# Side-chain changes in a minibinder against lipopolysaccharide heptosyltransferase II

Target, lipopolysaccharide heptosyltransferase II from Planctomycetia: MPDDEAILDSVMSSFFEGWTQNKTCPLFVFNDNAAYGPAKSWGGERFVSLARQLLHAYPDCRIVVHCGPGERDDARSIESALNDSRVRSLADVDKLPFGLSKALLRRASVVITTDSGPRHIAAAFKTPTVVLHGPMDPRLGMSDQKNLIELRKELPCSPCGQRTCPLEHHDCMVGLSVHDVARATGELMAMVSHEGEALPSNLENVE

Starting binder: GNFSERDLEDLEEIVAYIFRVGNEEELEEFAEDIGQQYADDEDEREEIIEYLEEVYEYLRRQRRRRQ

Here is the predicted structure of the unmutated complex.
Amino acid sequence: MPDDEAILDSVMSSFFEGWTQNKTCPLFVFNDNAAYGPAKSWGGERFVSLARQLLHAYPDCRIVVHCGPGERDDARSIESALNDSRVRSLADVDKLPFGLSKALLRRASVVITTDSGPRHIAAAFKTPTVVLHGPMDPRLGMSDQKNLIELRKELPCSPCGQRTCPLEHHDCMVGLSVHDVARATGELMAMVSHEGEALPSNLENVE
Amino acid sequence: GNFSERDLEDLEEIVAYIFRVGNEEELEEFAEDIGQQYADDEDEREEIIEYLEEVYEYLRRQRRRRQ
């Protein structure tokens, strides 16, 4: 545990200027990866759009794109597309032990993740988490946690339980709009902030 | 490997949580993600997946004995 936090602090200090002096700015952690298959992916372009909304709403935030050792390409693509010093990815780190992921997911202000392993890690630490549900049936017990917002698009084909969309549209994931995900992120931020701060205006529901 | 003793303890606690509020399918998906995302090679991946499944099965056997 102390070693994990020390490793995380070293990585974050190399990522972000001034990190050791101010660890209280908002930290968002993105995860698009799942061993189950591509049917659970939300897609890099949607995470890029989400990041732009969050960077606007929270100008002093930091964003880290989570990945495992075999998943670096997708994470690096998101980081590169944004080209913003407030956004880094674990793809830039040579060694990615499980302890680093634990510490990162524990430290996050909000985790935005697909329905995969990192969601359970974040839930175990009670980290505020937005879960993007696609082909799999949502867990019944997880819906009662106040730190957790589970987004799901209701479709006749969902839940299908398939590793690759047999209809080739991926609407269960693609249909989760960037705006709705950003709003859910903002709702969790307002809930964990002292005194229930209002949502930034760019994250408010237009209806 | 890529998993310390502390890591394994934390993973066991997460498996116990999945056992209490989830189901076997969620455990299998969790184990696959842990193996894919954090194991250094295929041997470690197989070992960690089997380990997490064994922890879950142990908890199931304990519940049956109490019933």

None of these binders was made or assayed, and all structures and binding effects are computed predictions.

## Trial 1: I14T/F30Y

I14T/F30Y left a much weaker predicted binder than the starting design, the first incumbent. In that design, binder Ile14 lay against target His120, Ile121 and Ala124, and binder Phe30 against Gly117 and His120. The variant could not be placed reliably. Both changes brought a hydroxyl to a largely nonpolar patch, where burying it may have been costly.

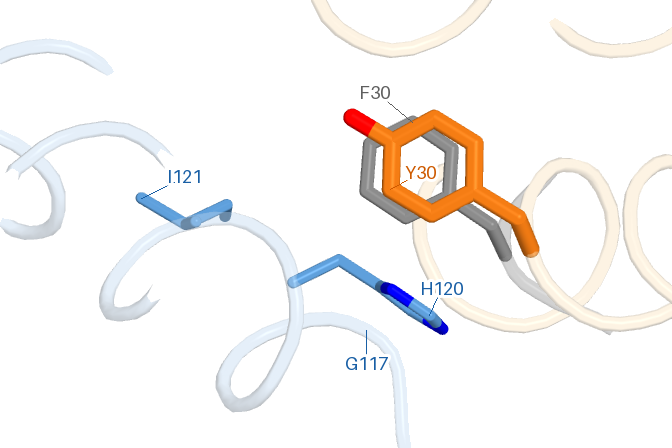
F30Y beside target Gly117, His120 and Ile121, with the old side chain gray, the new one orange and target residues blue. The close-ups each come from a single predicted structure, whose polar contacts are dashed; a bond that most other predictions lack is treated as absent in the text.

## Trial 2: N2D/Y38F

N2D/Y38F probably weakened binding, according to the model. Binder Asn2 had hydrogen-bonded to the backbone of target Leu96, whereas Asp2 made no lasting contact. Binder Phe38 still touched target Phe98 and Ser101 but, lacking the tyrosine hydroxyl, gave up hydrogen bonds to His66 and Ser101. Either loss could have mattered.

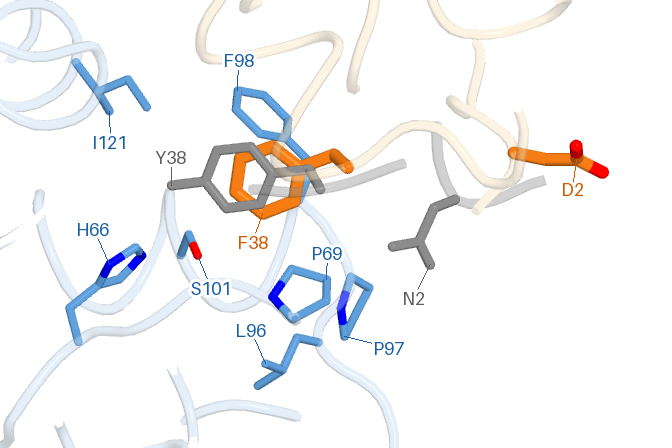
Y38F and N2D with target His66, Leu96, Pro97, Phe98 and Ser101.

## Trial 3: Q37Y/Y38L

With Q37Y/Y38L, predicted binding got far worse. Binder Gln37 had hydrogen-bonded to the backbone of target Asn33 and rested on Glu71 and Pro118. No dependable pose emerged for the variant. Crowding at position 37, or removal of the ring and hydroxyl at 38, could have been responsible.

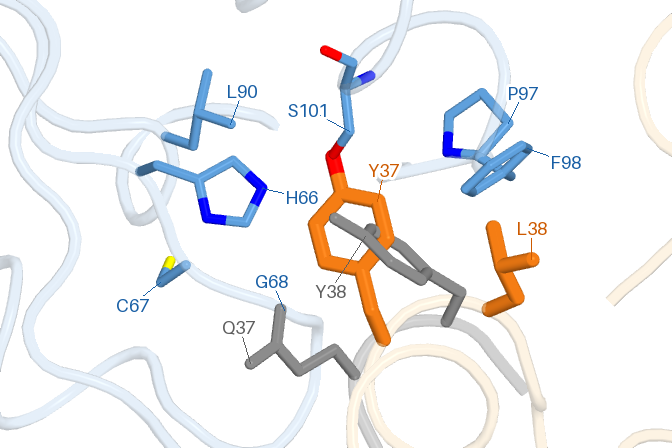
Q37Y and Y38L, laid onto the earlier design's pose, near target His66, Gly68, Phe98 and Ser101.

## Trial 4: D7R/E26K

Our calculations indicated that D7R/E26K strongly disfavored complex formation. Binder Asp7 had formed a salt bridge with target Lys102, and binder Glu26 had lain against target Arg139. The variant's position on the target was unresolved. Both charge reversals would set a basic side chain beside a basic target residue, suggesting repulsion.

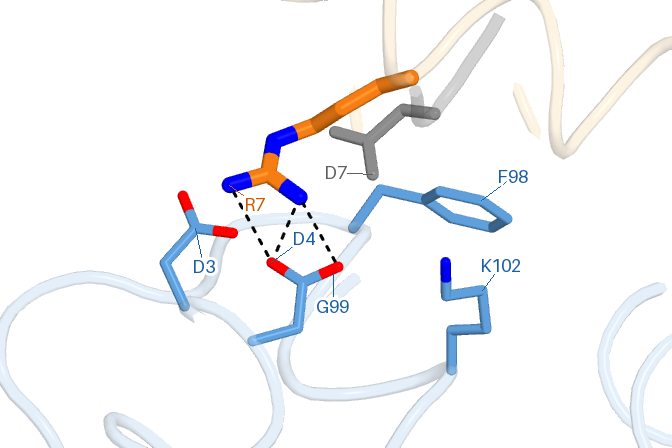
D7R with target Asp4, Phe98 and Lys102.

## Trial 5: D33L/Q36E

D33L/Q36E gave what was predicted to be a much poorer binder than the incumbent. Binder Asp33 had accepted hydrogen bonds from the backbone of target Ala35 and Gly117; Leu33 could only rest against Gly117 and Pro118. Binder Gln36 had hydrogen-bonded to target Glu71, but Glu36, perhaps repelled, held no persistent contact.

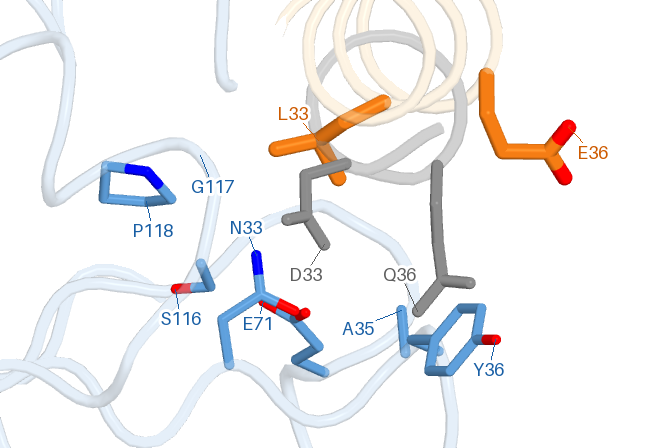
D33L and Q36E with target Ala35, Glu71, Gly117 and Pro118.

## Trial 6: D10E/E32M

D10E/E32M left the binder weaker in the prediction. Like Asp10, binder Glu10 formed a salt bridge with target Lys102. Binder Met32, however, only grazed target Arg163, with which Glu32 had paired, and binder Gln36 lost its hydrogen bond to target Glu71. These losses offered a plausible explanation, although neither change was tried alone.

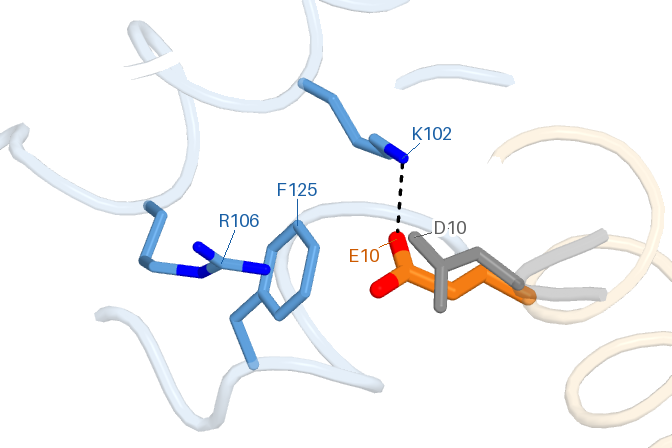
D10E with target Lys102, Arg106 and Phe125.

## Trial 7: E13L/V21H

E13L/V21H was predicted to be a probable improvement and became the incumbent. Binder position 13 had no stable target contact before or after. Binder Val21 had hydrogen-bonded through its backbone to target Arg139, while His21 lightly brushed Gln145. Binder Phe30 also reached target Ile121, but the contacts did not clearly explain the gain.

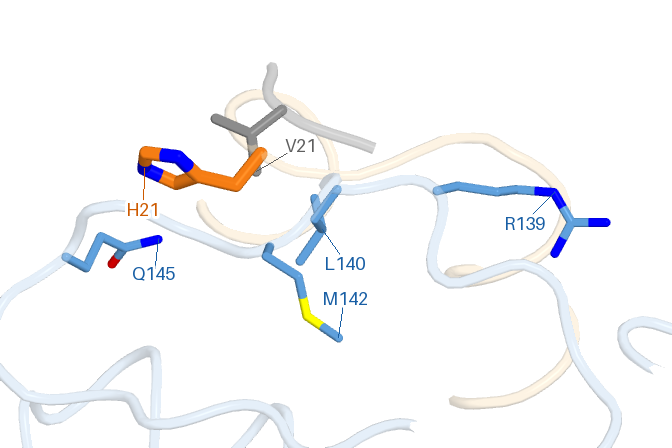
V21H with target Arg139, Met142 and Gln145.

## Trial 8: D7L/D10W

As for D7L/D10W, modelled binding got much worse. Binder Asp7 and Asp10 had both formed salt bridges with target Lys102, and without them no trustworthy complex was obtained. Pairing with this lysine apparently outweighed the aspartates' closeness to the like-charged target Asp4, though the bulk of tryptophan may also have interfered.

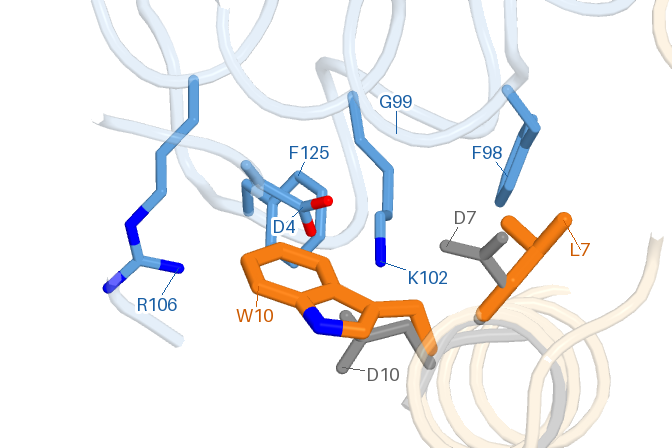
D10W and D7L, laid onto the earlier design's pose, near target Asp4, Phe98, Lys102 and Phe125.

## Trial 9: Q37N

The calculations indicated that Q37N favored complex formation, and it was carried forward. In the incumbent, binder Gln37 touched target Gly68 and hydrogen-bonded to Glu71. Asn37 kept only the Gly68 contact, while binder Glu32 came to rest on target Ala35. The shorter amide may have let the helix settle more comfortably, despite the lost hydrogen bond.

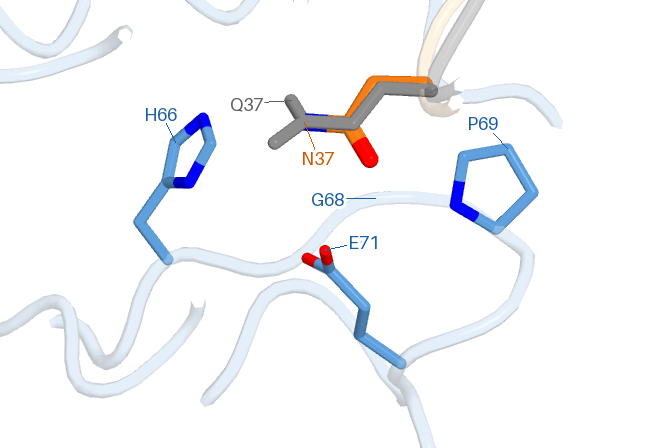
Q37N with target His66, Gly68, Pro69 and Glu71.

## Trial 10: H21D/N37Q

H21D/N37Q was predicted to be a poorer binder than the incumbent. Binder Gln37 regained its hydrogen bond to target Glu71. Binder Asp21, like His21, only skimmed the target near Gln145, but binder Tyr17 lost its contacts with target Ala123 and Gln145, including a hydrogen bond. The result agreed with a preference for Asn37, although Asp21 may have contributed.

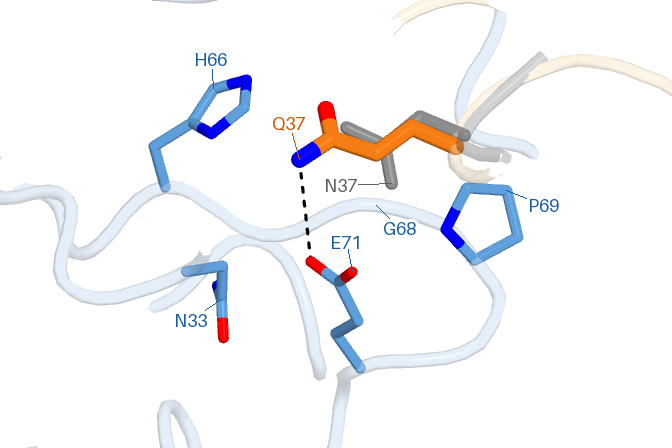
N37Q with target Gly68, Pro69 and Glu71.

## Trial 11: Y38H

Y38H left a weaker predicted binder. Binder Tyr38 had covered target Pro97, Phe98 and Ser101 and hydrogen-bonded to Ser101. His38 found a hydrogen bond to the Leu96 backbone but packed against Phe98 alone. This single change suggested, in line with the phenylalanine and leucine variants, that the site suited a large ring bearing a hydroxyl.

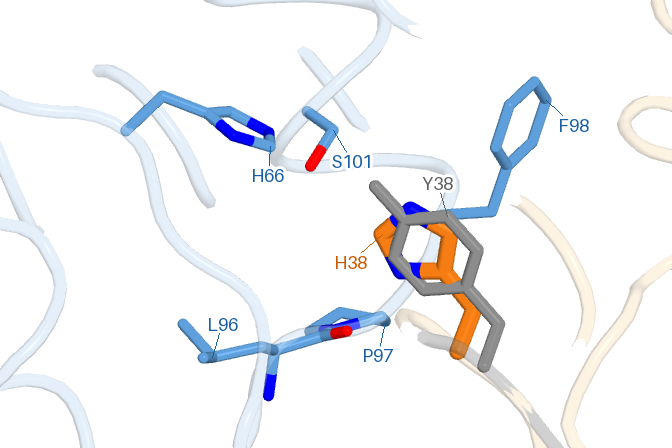
Y38H with target Leu96, Pro97, Phe98 and Ser101.

## Trial 12: D33E/V55S

D33E/V55S was computed to be a probable improvement, and both changes entered the incumbent. Binder Glu33 retained the hydrogen bond from Asp33 to the target Gly117 backbone, but not that to Ala35, and approached the like-charged Glu71. Binder position 55, in the third helix, had no regular target contact either way. Binder Asn37 gained a contact with target Pro69, while binder Glu32 lost its salt bridge to Arg163, which was thus dispensable here. The contacts left the gain largely unexplained.

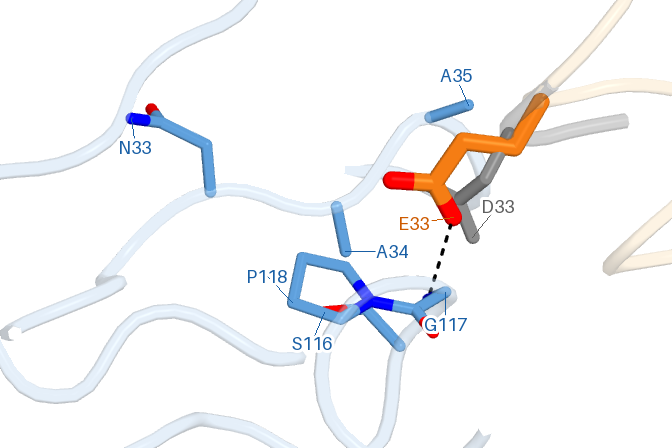
D33E with target Ala35, Ser116, Gly117 and Pro118.

## Trial 13: F3L/F30V

With F3L/F30V, predicted binding got worse. Binder Leu3 touched target Phe98 as Phe3 had. Binder Phe30 had spanned target Gly117, His120 and Ile121, whereas Val30 reached only His120. Binder Ile14 also lost contact with His120, and binder Tyr38 its hydrogen bond to Ser101. Underfilling at position 30 seemed the likelier cause, though it was not isolated.

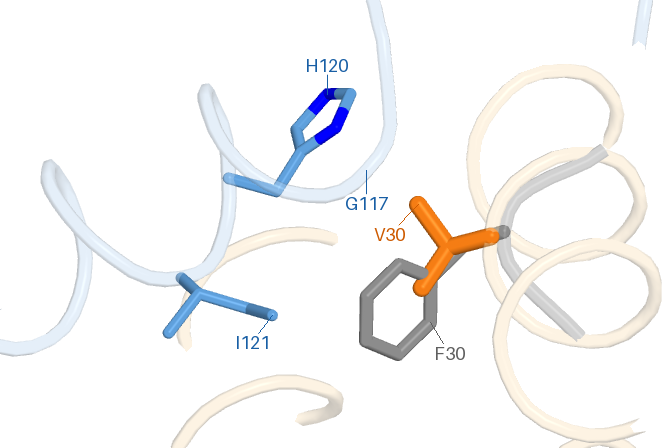
F30V with target Gly117, His120 and Ile121.

## Trial 14: H21Y

Our calculations indicated that H21Y was roughly neutral toward complex formation, and the incumbent was kept. Binder His21, which by then hydrogen-bonded through its backbone to target Arg139, gave way to a tyrosine lying on Ser143 and Gln145. The added packing may have offset the lost bond.

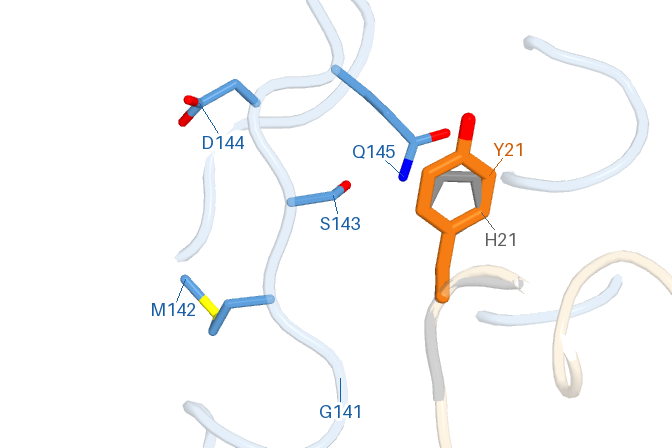
H21Y with target Met142, Ser143 and Gln145.

## Trial 15: D10N/I18V

D10N/I18V was expected from the model to be a far poorer binder than the incumbent. Binder Asp10 had touched target Phe125 and formed a salt bridge with Lys102; neutral Asn10 made only glancing contacts. Binder Val18 still touched target His120, as Ile18 had. The missing charge was the more evident loss, but the smaller valine could not be excluded.

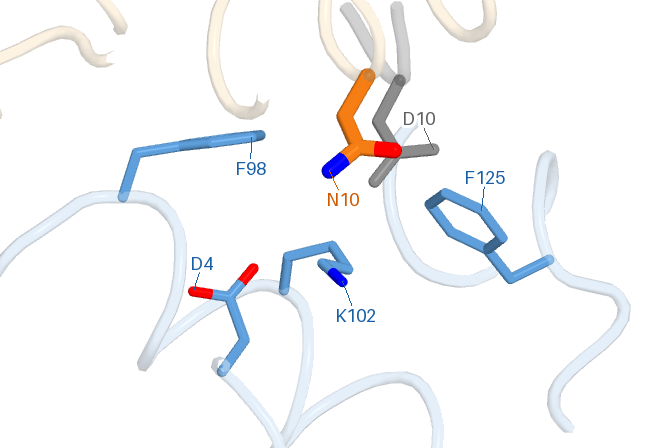
D10N with target Asp4, Phe98, Lys102 and Phe125.

## Final design and target preferences

The best design carried E13L/V21H/D33E/Q37N/V55S and was predicted to bind far better than the starting design, with a confidently modelled interface.

Final binder: GNFSERDLEDLELIVAYIFRHGNEEELEEFAEEIGQNYADDEDEREEIIEYLEESYEYLRRQRRRRQ

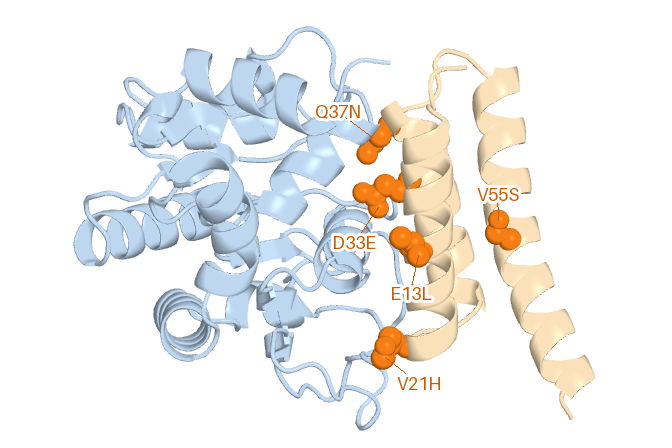
The final complex, with the target pale blue, the binder pale orange and side chains that differ from the start as orange spheres.

The predictions favored a nonpolar center, with binder Ile14, Ile18 and Phe30 on the target surface around His120 and Ile121, and binder Phe3, Leu11 and Ile34 around target Phe98. They favored tyrosine at binder position 38, reaching target Ser101, and the short amide of asparagine at 37, beside target Gly68 and Pro69. Acidic residues suited binder positions 7 and 10, facing target Lys102, and position 33, meeting the Gly117 backbone. Binder Tyr17 and Glu29 added polar links to target Gln145 and Lys40, respectively, but were never varied. Position 21 accepted histidine or tyrosine.

The predictions disfavored replacing Tyr38, removing the negative charge at 7, 10 or 33, and shrinking the central nonpolar side chains or making them polar. Apart from Y38H, these cautions rested on paired changes, so the share of each residue remained uncertain.